An exposed β-strand edge poses a mixed chemical problem: its backbone needs hydrogen-bond partners at the right spacing, while the greasy side chains around it need cover. The site considered here, on a DUF1840 domain-containing protein from Betaproteobacteria, combines such an edge with a neighbouring helix. None of the binders has been made or assayed, and all structures and binding effects are computed.

The target sequence is: MLVKFTSSTSGQIMMFAPVARQLLEIVGKDCNARGVITTEQLPDAIHRLREASADAKNPDHAEAVSPDENEDAKESVHVGLGQRAYPLIELLEWTRKEDGYVLWEASGDF

The starting design, an 89-residue minibinder, is: DEFRKIIDRLVRLLEEMEDAFEENGVDIYVIIRRGDGRLKLIMFYDDELYETTLKEEDAERLLEELESAPPEERLEKFLEVFREIRENN

Co-folded model of the target and the binder:
């Protein structure tokens, strides 16, 4: 299921519901089929996502995930929440600069 | 309006492929800027980030390739066409 985030001023971003849920939970939103990040909520939402992204880049968190078989070539450290959050962070920041808001929409609760 | 139809078809196909993406550790983002007749795809795969911008013709080609492929071959076809579009941009 794709979740569509629509900025009132800038554009749209679509992502699958598992990722959208992870990001919206960080923002402090329930994952209902429709919702809004209001103009007044944008600064806090951006702050929360940036903080969570910084924590995800912490080596201690990355090392706990899978030290076993993929150490050699594929331990590309820090491809995680930070890389997955940045497209939404950018949409929110551009929307904030224009005093806009962001709606999301999905075919059902997720 | 033709661009909107392309986006709707792409969304439907990506949702049909969701299980295959999940099973193979692939995440896809579709980004559309206002008034821009192009879309951006971001793919997270194998702990790396890949991205490309699709003009309408690139998006149409991707859709035609995926729609003509058997469902079980669509992930490999998606990765192949994505790479080709990126290399030509």
């Amino acid at each position: 299921m794709l979740v569509k985030f629509t900025s009132s001023t800038s554009g749209q971003i679509m992502m699958f519901a598992p990722v959208a849920r992870q990001l919206l939970e960080i923002v402090g939103k329930d994952c209902n089929a429709r919702g809004v990040i209001t103009t007044e909520q944008l600064p806090d939402a951006i702050h929360r996502l940036r903080e969570a992204s910084a924590d995800a880049k912490n080596p201690d968190h990355a090392e706990a995930v899978s030290p076993d078989e993929n150490e050699d070539a594929k331990e590309s450290v820090h491809v995680g929440l930070g890389q997955r959050a940045y497209p939404l962070i950018e949409l929110l920041e551009w929307t904030r600069k224009e005093d806009g808001y962001v709606l999301w929409e999905a075919s059902g609760d997720f | 309006d033709e661009f909107r139809k392309i986006i709707d078809r792409l969304v439907r196909l990506l949702e049909e492929m969701e299980d295959a993406f999940e099973e193979n550790g692939v995440d896809i983002y579709v980004i559309i800027r206002r008034g821009d007749g192009r879309l951006k795809l971001i793919m997270f795969y194998d702990d790396e980030l890949y991205e490309t911008t699709l003009k309408e013709e690139d998006a149409e080609r991707l859709l035609e390739e995926l729609e003509s492929a058997p469902p079980e071959e669509r992930l490999e076809k998606f990765l192949e066409v994505f790479r080709e579009i990126r290399e030509n941009n």

The binder's first strand pairs with the target's edge, V30 bonding to target M14 and I32 to target Q12, and loop residue R34 continues the pairing with target S10. Its first helix covers target M1, L2, M14 and F16. On the other side, binder D27, Y29, I42, F44 and L49 meet the target helix bearing Q83, R84, Y86 and P87. Mutation positions always refer to the binder.

The first design changes I to L at position 6, I to L at 28 and D to G at 47, and the predicted outcome is a gain in binding over the start. Helix position 6 has no lasting contact either way, and strand position 28 still only grazes target M14, M15 and F16. Loop position 47 shifts its faint contact from target V79 to Q83, while binder V30 stops packing on target M14. These contacts do not explain the gain. All three mutations are carried forward.

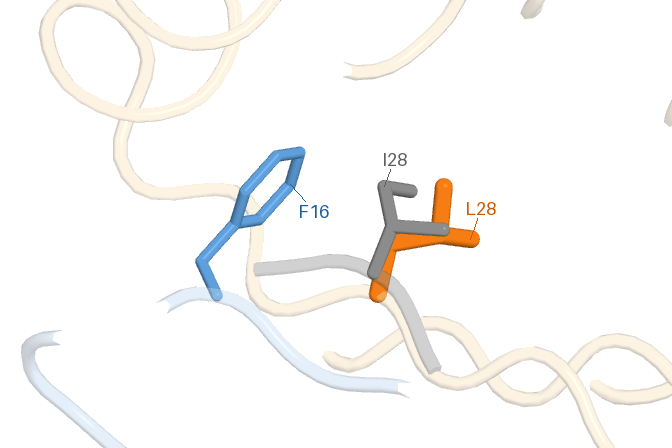
I to L at position 28 beside target F16, with the old side chain gray, the new one orange and target residues blue. These views use one predicted model apiece and draw its polar contacts as dashes; only those that persist from model to model count as bonds in the text.

Changing I to F at position 7, L to M at 14 and R to F at 33 is predicted to weaken affinity greatly relative to the best design so far. The new helix residues add packing, position 7 on target Q12 and M14 and position 14 on target L2 and M14, while strand residue F33 makes only glancing contact. Binder E15, however, loses its hydrogen bond to the target L2 backbone, and Y29 leaves target I13. Extra bulk beneath the helix may displace existing contacts.

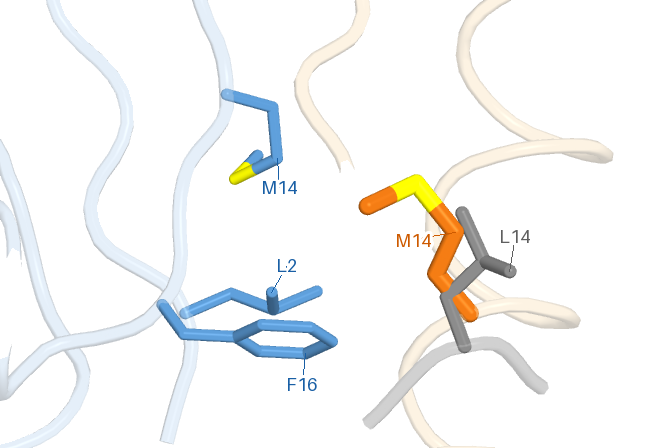
L to M at position 14, with target L2, M14 and F16.

Following L to F at position 14, E to D at 15 and R to F at 33, the complex shows essentially unchanged predicted binding. Binder F14 only brushes target F16, and F33 has no stable contact. The shorter D15 gives up packing on target M1 but keeps the bond to the L2 backbone, suggesting that either acid can serve here. These mutations are not retained.

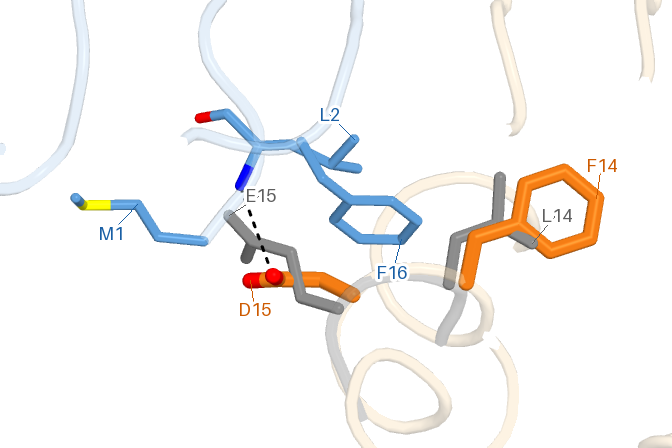
E to D at position 15 and L to F at 14, with target M1, L2 and F16.

The predicted outcome for E to L at position 18, I to L at 31 and R to H at 34 is a large loss. Binder L18 still packs on target F16, but its hydrocarbon side chain cannot reproduce the bond to the target M1 backbone. Position 31 stays on target I13, whereas H34 keeps target S10 but loses T9. With binder E15 also losing its bond, the helix appears poorly anchored at the target's N terminus.

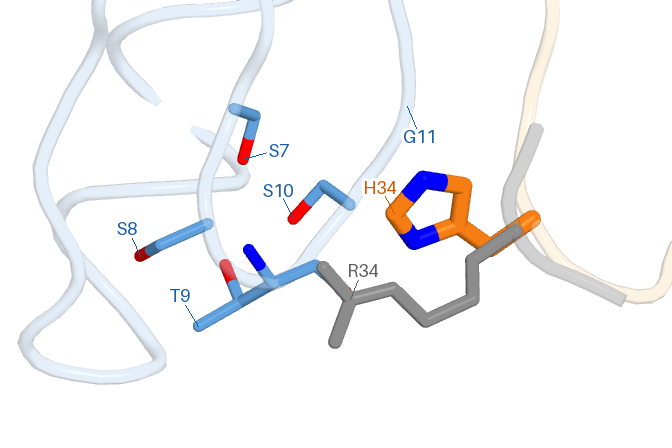
R to H at position 34, with the target segment from S7 to G11.

Changing Y to P at position 29, I to V at 32 and E to R at 57 sharply weakens predicted affinity, and the binder shifts. The tyrosine had covered target I13, M15, V19, R84 and P87 and bonded to the R84 backbone; proline merely skims target M14. Binder V32 trades pairing with target Q12 for packing on I13, and position 57 stays outside the interface. Proline is the likeliest cause, since it removes the large ring and suits strands poorly.

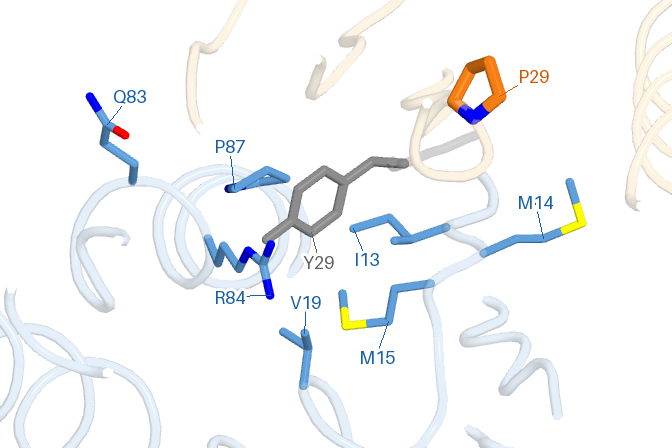
Y to P at position 29, with target residues including I13, M15, V19, R84 and P87.

Following D to E at position 27, L to F at 28 and I to V at 31, the complex shows severely impaired predicted binding. Binder E27 keeps the salt bridge to target R84, but the pose moves. Binder F28 now lies on target M15, R84 and P87, and V31 pairs with target Q12, as I32 did before. The strand seems to have slipped out of register, and binder V11 loses its packing on target M14.

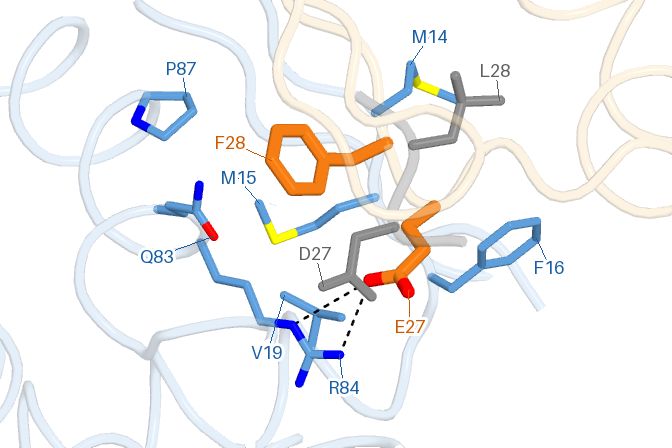
L to F at position 28 and D to E at 27, with target residues including M15, F16, R84 and P87.

For D to A at position 27, V to L at 30 and R to S at 34, the predicted outcome is a loss. Alanine forfeits both the packing and the salt bridge with target R84. Binder L30 preserves the pairing with target M14, and S34 keeps its bond to target S10 and adds one to the G11 backbone, but no longer packs on T9 or S10. The new bond plausibly cannot repay the lost charge pair and packing.

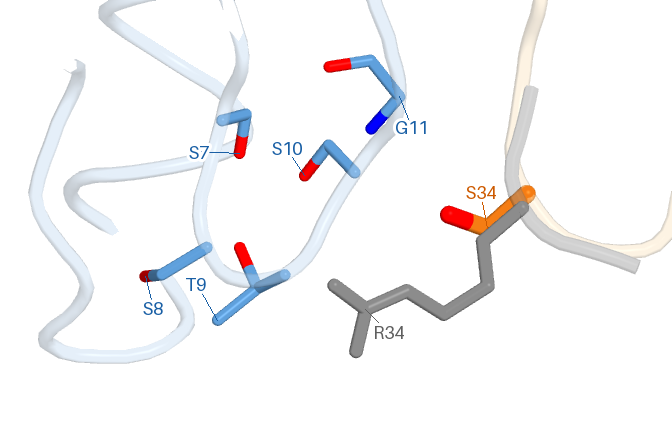
R to S at position 34, with the target segment from S7 to G11.

Changing E to L at position 15, V to P at 30 and R to I at 34 is expected to reduce affinity heavily. Binder L15 packs on target L2 but cannot bond to its backbone, and I34 holds target S10 while losing T9. Binder P30 retains a backbone bond to target M14 and packs on it, yet neighbouring Y29 loses its hold on target R84, perhaps because proline distorts the strand.

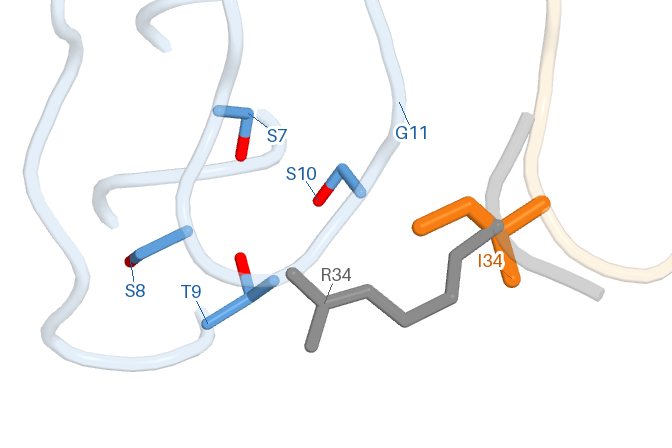
R to I at position 34, with the target segment from S7 to G11.

Following E to D at position 15, I to V at 31 and F to Q at 44, the complex shows improved predicted binding. Binder D15 keeps the bond to target L2, V31 still packs on target I13, and V30 regains its packing on target M14. On the second strand, Q44 packs on target Q83 as phenylalanine did, and its amide also bonds to the target R84 backbone. That bond is a reasonable source of the gain, although it is not isolated. All three mutations join the best design so far.

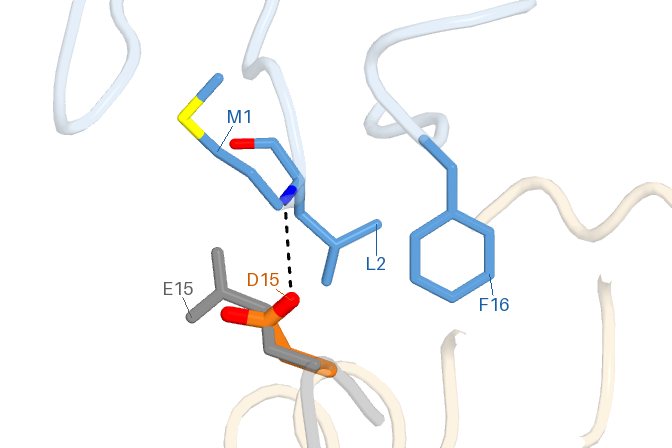
E to D at position 15, with target M1, L2 and F16.

Against this new reference, the predicted outcome for V to Q at position 30, R to Q at 33 and Q to F at 44 is a large loss. Binder Q30 still pairs with and packs on target M14, but brings a polar amide to a greasy surface. Position 33 loses its faint contacts, and F44 cannot bond to target R84. Binder D15 also loses its bond to target L2, so both flanks seem to suffer.

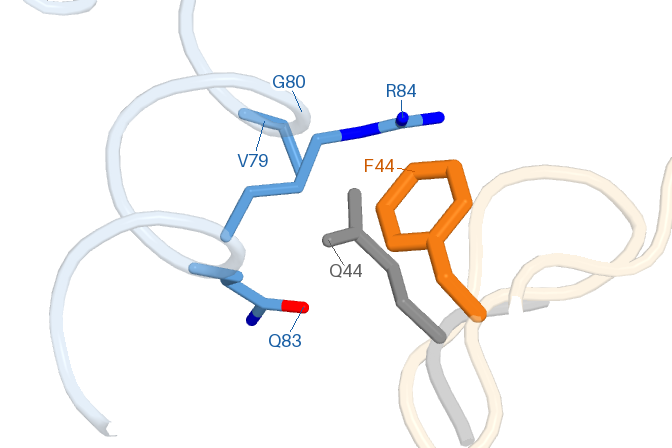
Q to F at position 44, with target V79, G80, Q83 and R84.

Changing E to G at position 16, V to Q at 30 and L to T at 49 weakens predicted affinity drastically. Position 16 makes no lasting contact, though glycine may destabilize its helix. Binder Q30 again sits on target M14, and the smaller T49, on the third strand, abandons target Y86. The bonds from binder D15 and Q44 to the target backbone both disappear.

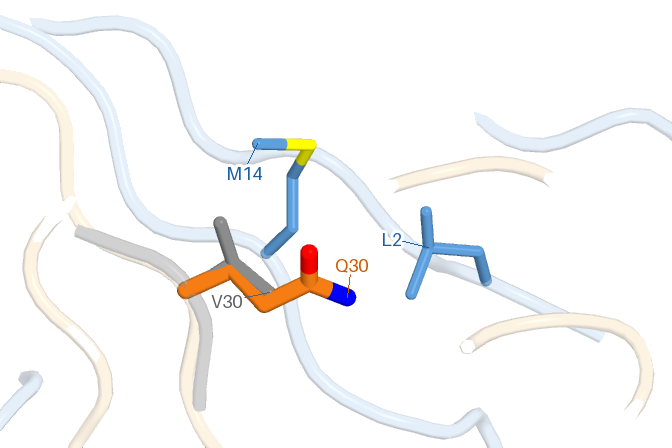
V to Q at position 30, with target L2 and M14.

Following V to L at position 11, I to V at 32 and Q to F at 44, the complex shows impaired predicted binding. Binder L11 reaches target L2 as well as M14, and V32 maintains the pairing with target Q12. Binder F44 packs on target Q83 without bonding to R84, and R34 loses target T9. The result fits a useful role for the amide at position 44.

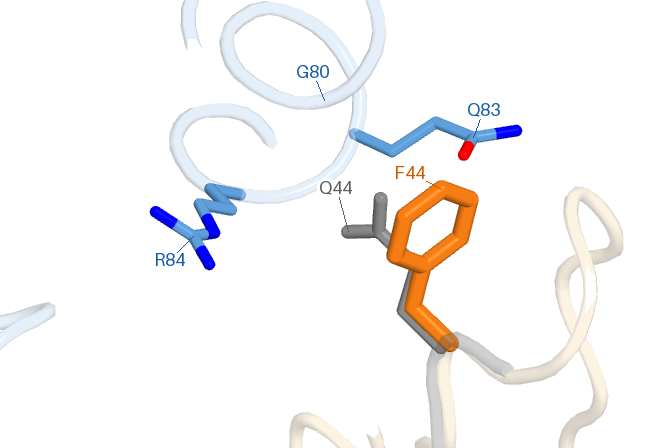
Q to F at position 44, with target G80, Q83 and R84.

The predicted outcome for Y to P at position 29, V to Q at 30 and Q to F at 44 is a large loss, with a shifted pose. Binder P29 packs only on target F16, Q30 leaves target M14 for M15 and the R84 backbone, and F44 lies across target V79, G80 and Q83. Binder I32 no longer pairs with target Q12. As before, proline in place of the tyrosine accompanies a breakdown of the strand pairing.

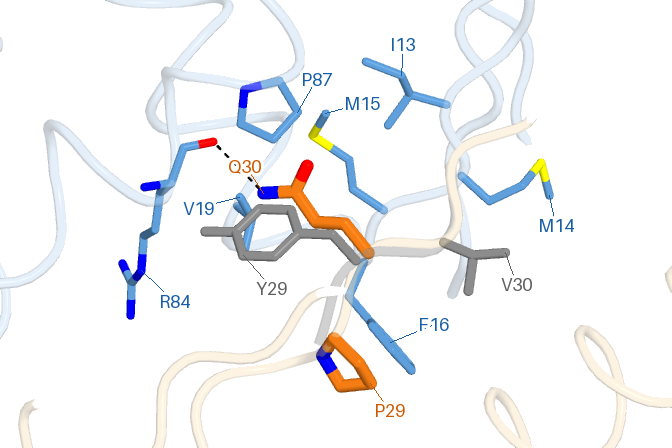
Y to P at position 29 and V to Q at 30, with the old binder laid onto the new pose and target residues including I13, M14, M15 and R84.

Changing I to L at position 7, V to Q at 30 and R to Q at 33 is predicted to weaken affinity greatly. No reliable pose emerges, so the new contacts cannot be read. Of the replaced residues, only V30 had firm contact, with target M14. Every design with glutamine there fares far worse, which implicates it, although it never appears alone.

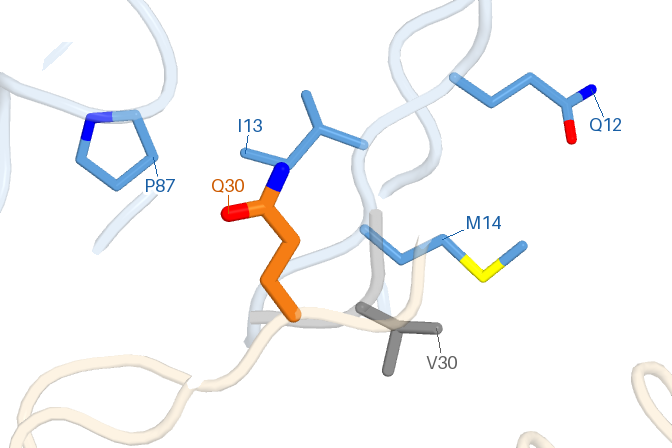
V to Q at position 30, with the variant laid onto the earlier design's pose beside target Q12, I13, M14 and P87.

Following L to F at position 28, I to T at 32 and L to I at 49, the complex shows greatly impaired predicted binding. Binder F28 grazes the same residues as leucine, T32 still pairs with target Q12, and I49 packs on target Q83 as well as Y86. Binder Q44 loses its bond to target R84, but the contacts scarcely explain so large a drop.

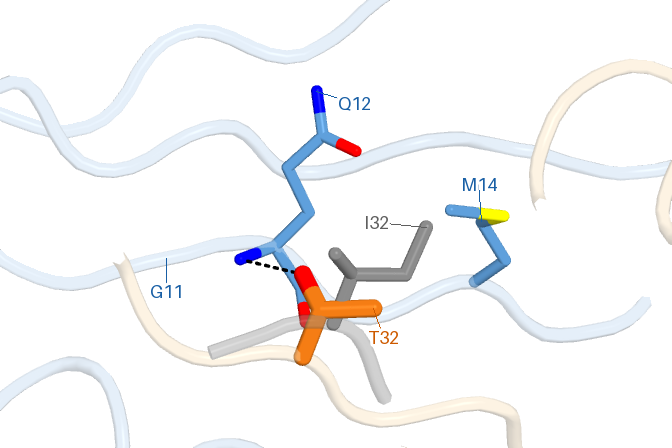
I to T at position 32, with target G11, Q12 and M14.

For L to S at position 14, Q to V at 44 and E to I at 51, the predicted outcome is a heavy loss. Binder V44 keeps target Q83 but cannot bond to R84, and position 51 has no stable contact either way. Position 14 still only brushes target F16, yet binder D15 releases target L2 and V30 stops packing on target M14. The leucine may have supported these contacts from within the binder.

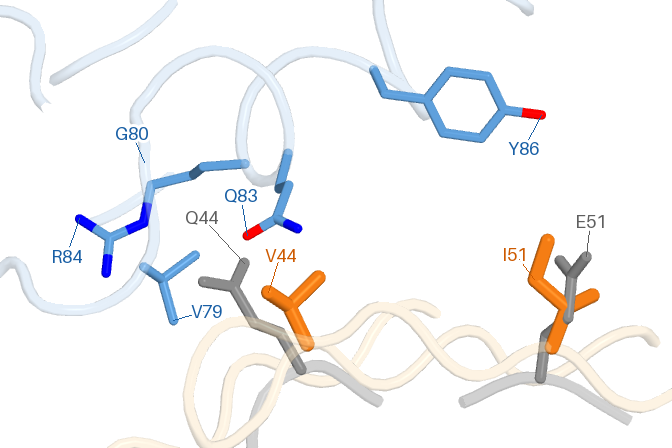
Q to V at position 44 and E to I at 51, with target residues including Q83, R84 and Y86.

Changing L to M at position 28, Q to N at 44 and L to Y at 49 weakens predicted affinity. Binder M28 gains packing on target F16, but Y49 makes only light contact with target Y86. The shorter N44 bonds to the backbone of target Q83 instead of R84, so the amide's reach may matter as well as its chemistry.

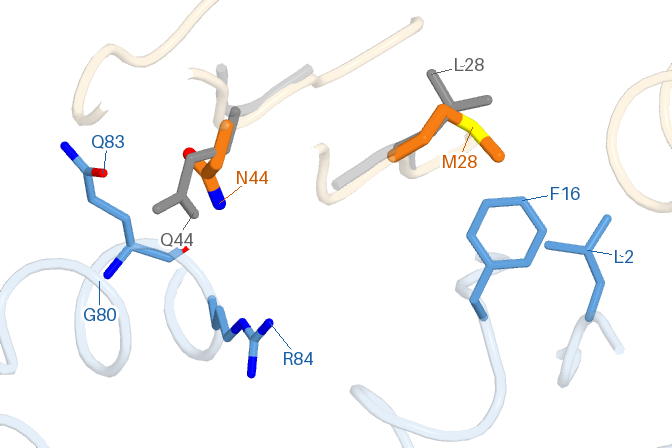
Q to N at position 44 and L to M at 28, with target residues including F16, Q83 and R84.

The best design overall is the ninth, with L6, D15, L28, V31, Q44 and G47 in place of the starting residues. It has a confidently modelled interface and is predicted to bind far better than the start.

Its sequence is: DEFRKLIDRLVRLLDEMEDAFEENGVDLYVVIRRGDGRLKLIMQYDGELYETTLKEEDAERLLEELESAPPEERLEKFLEVFREIRENN

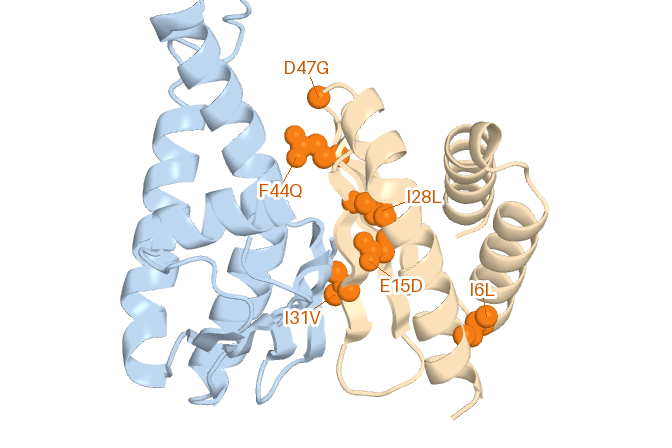
The final complex, with the target pale blue, the binder pale orange and the side chains that differ from the start as orange spheres.

The predictions favor a binder strand held in register with target M14, Q12 and S10 through positions 30, 32 and 34. That strand carries an acid at 27 for target R84, tyrosine at 29 across target I13, M15, V19 and P87, compact hydrophobic side chains at 30 and 31, and arginine at 34 against the target loop. The binder helix needs hydrophobic cover at 11 and 21 for target M14 and F16, and acids at 15 and 18 for the backbone of target L2 and M1. Against the target helix, the favored residues are isoleucine at 42 on P87, glutamine at 44 reaching the R84 backbone and leucine at 49 on Y86.

Because the mutations come in groups, these preferences remain inferences. The predictions argue against proline in the pairing strand, glutamine at 30, phenylalanine at 28 and added hydrophobic packing that comes at the expense of hydrogen bonds to the target backbone.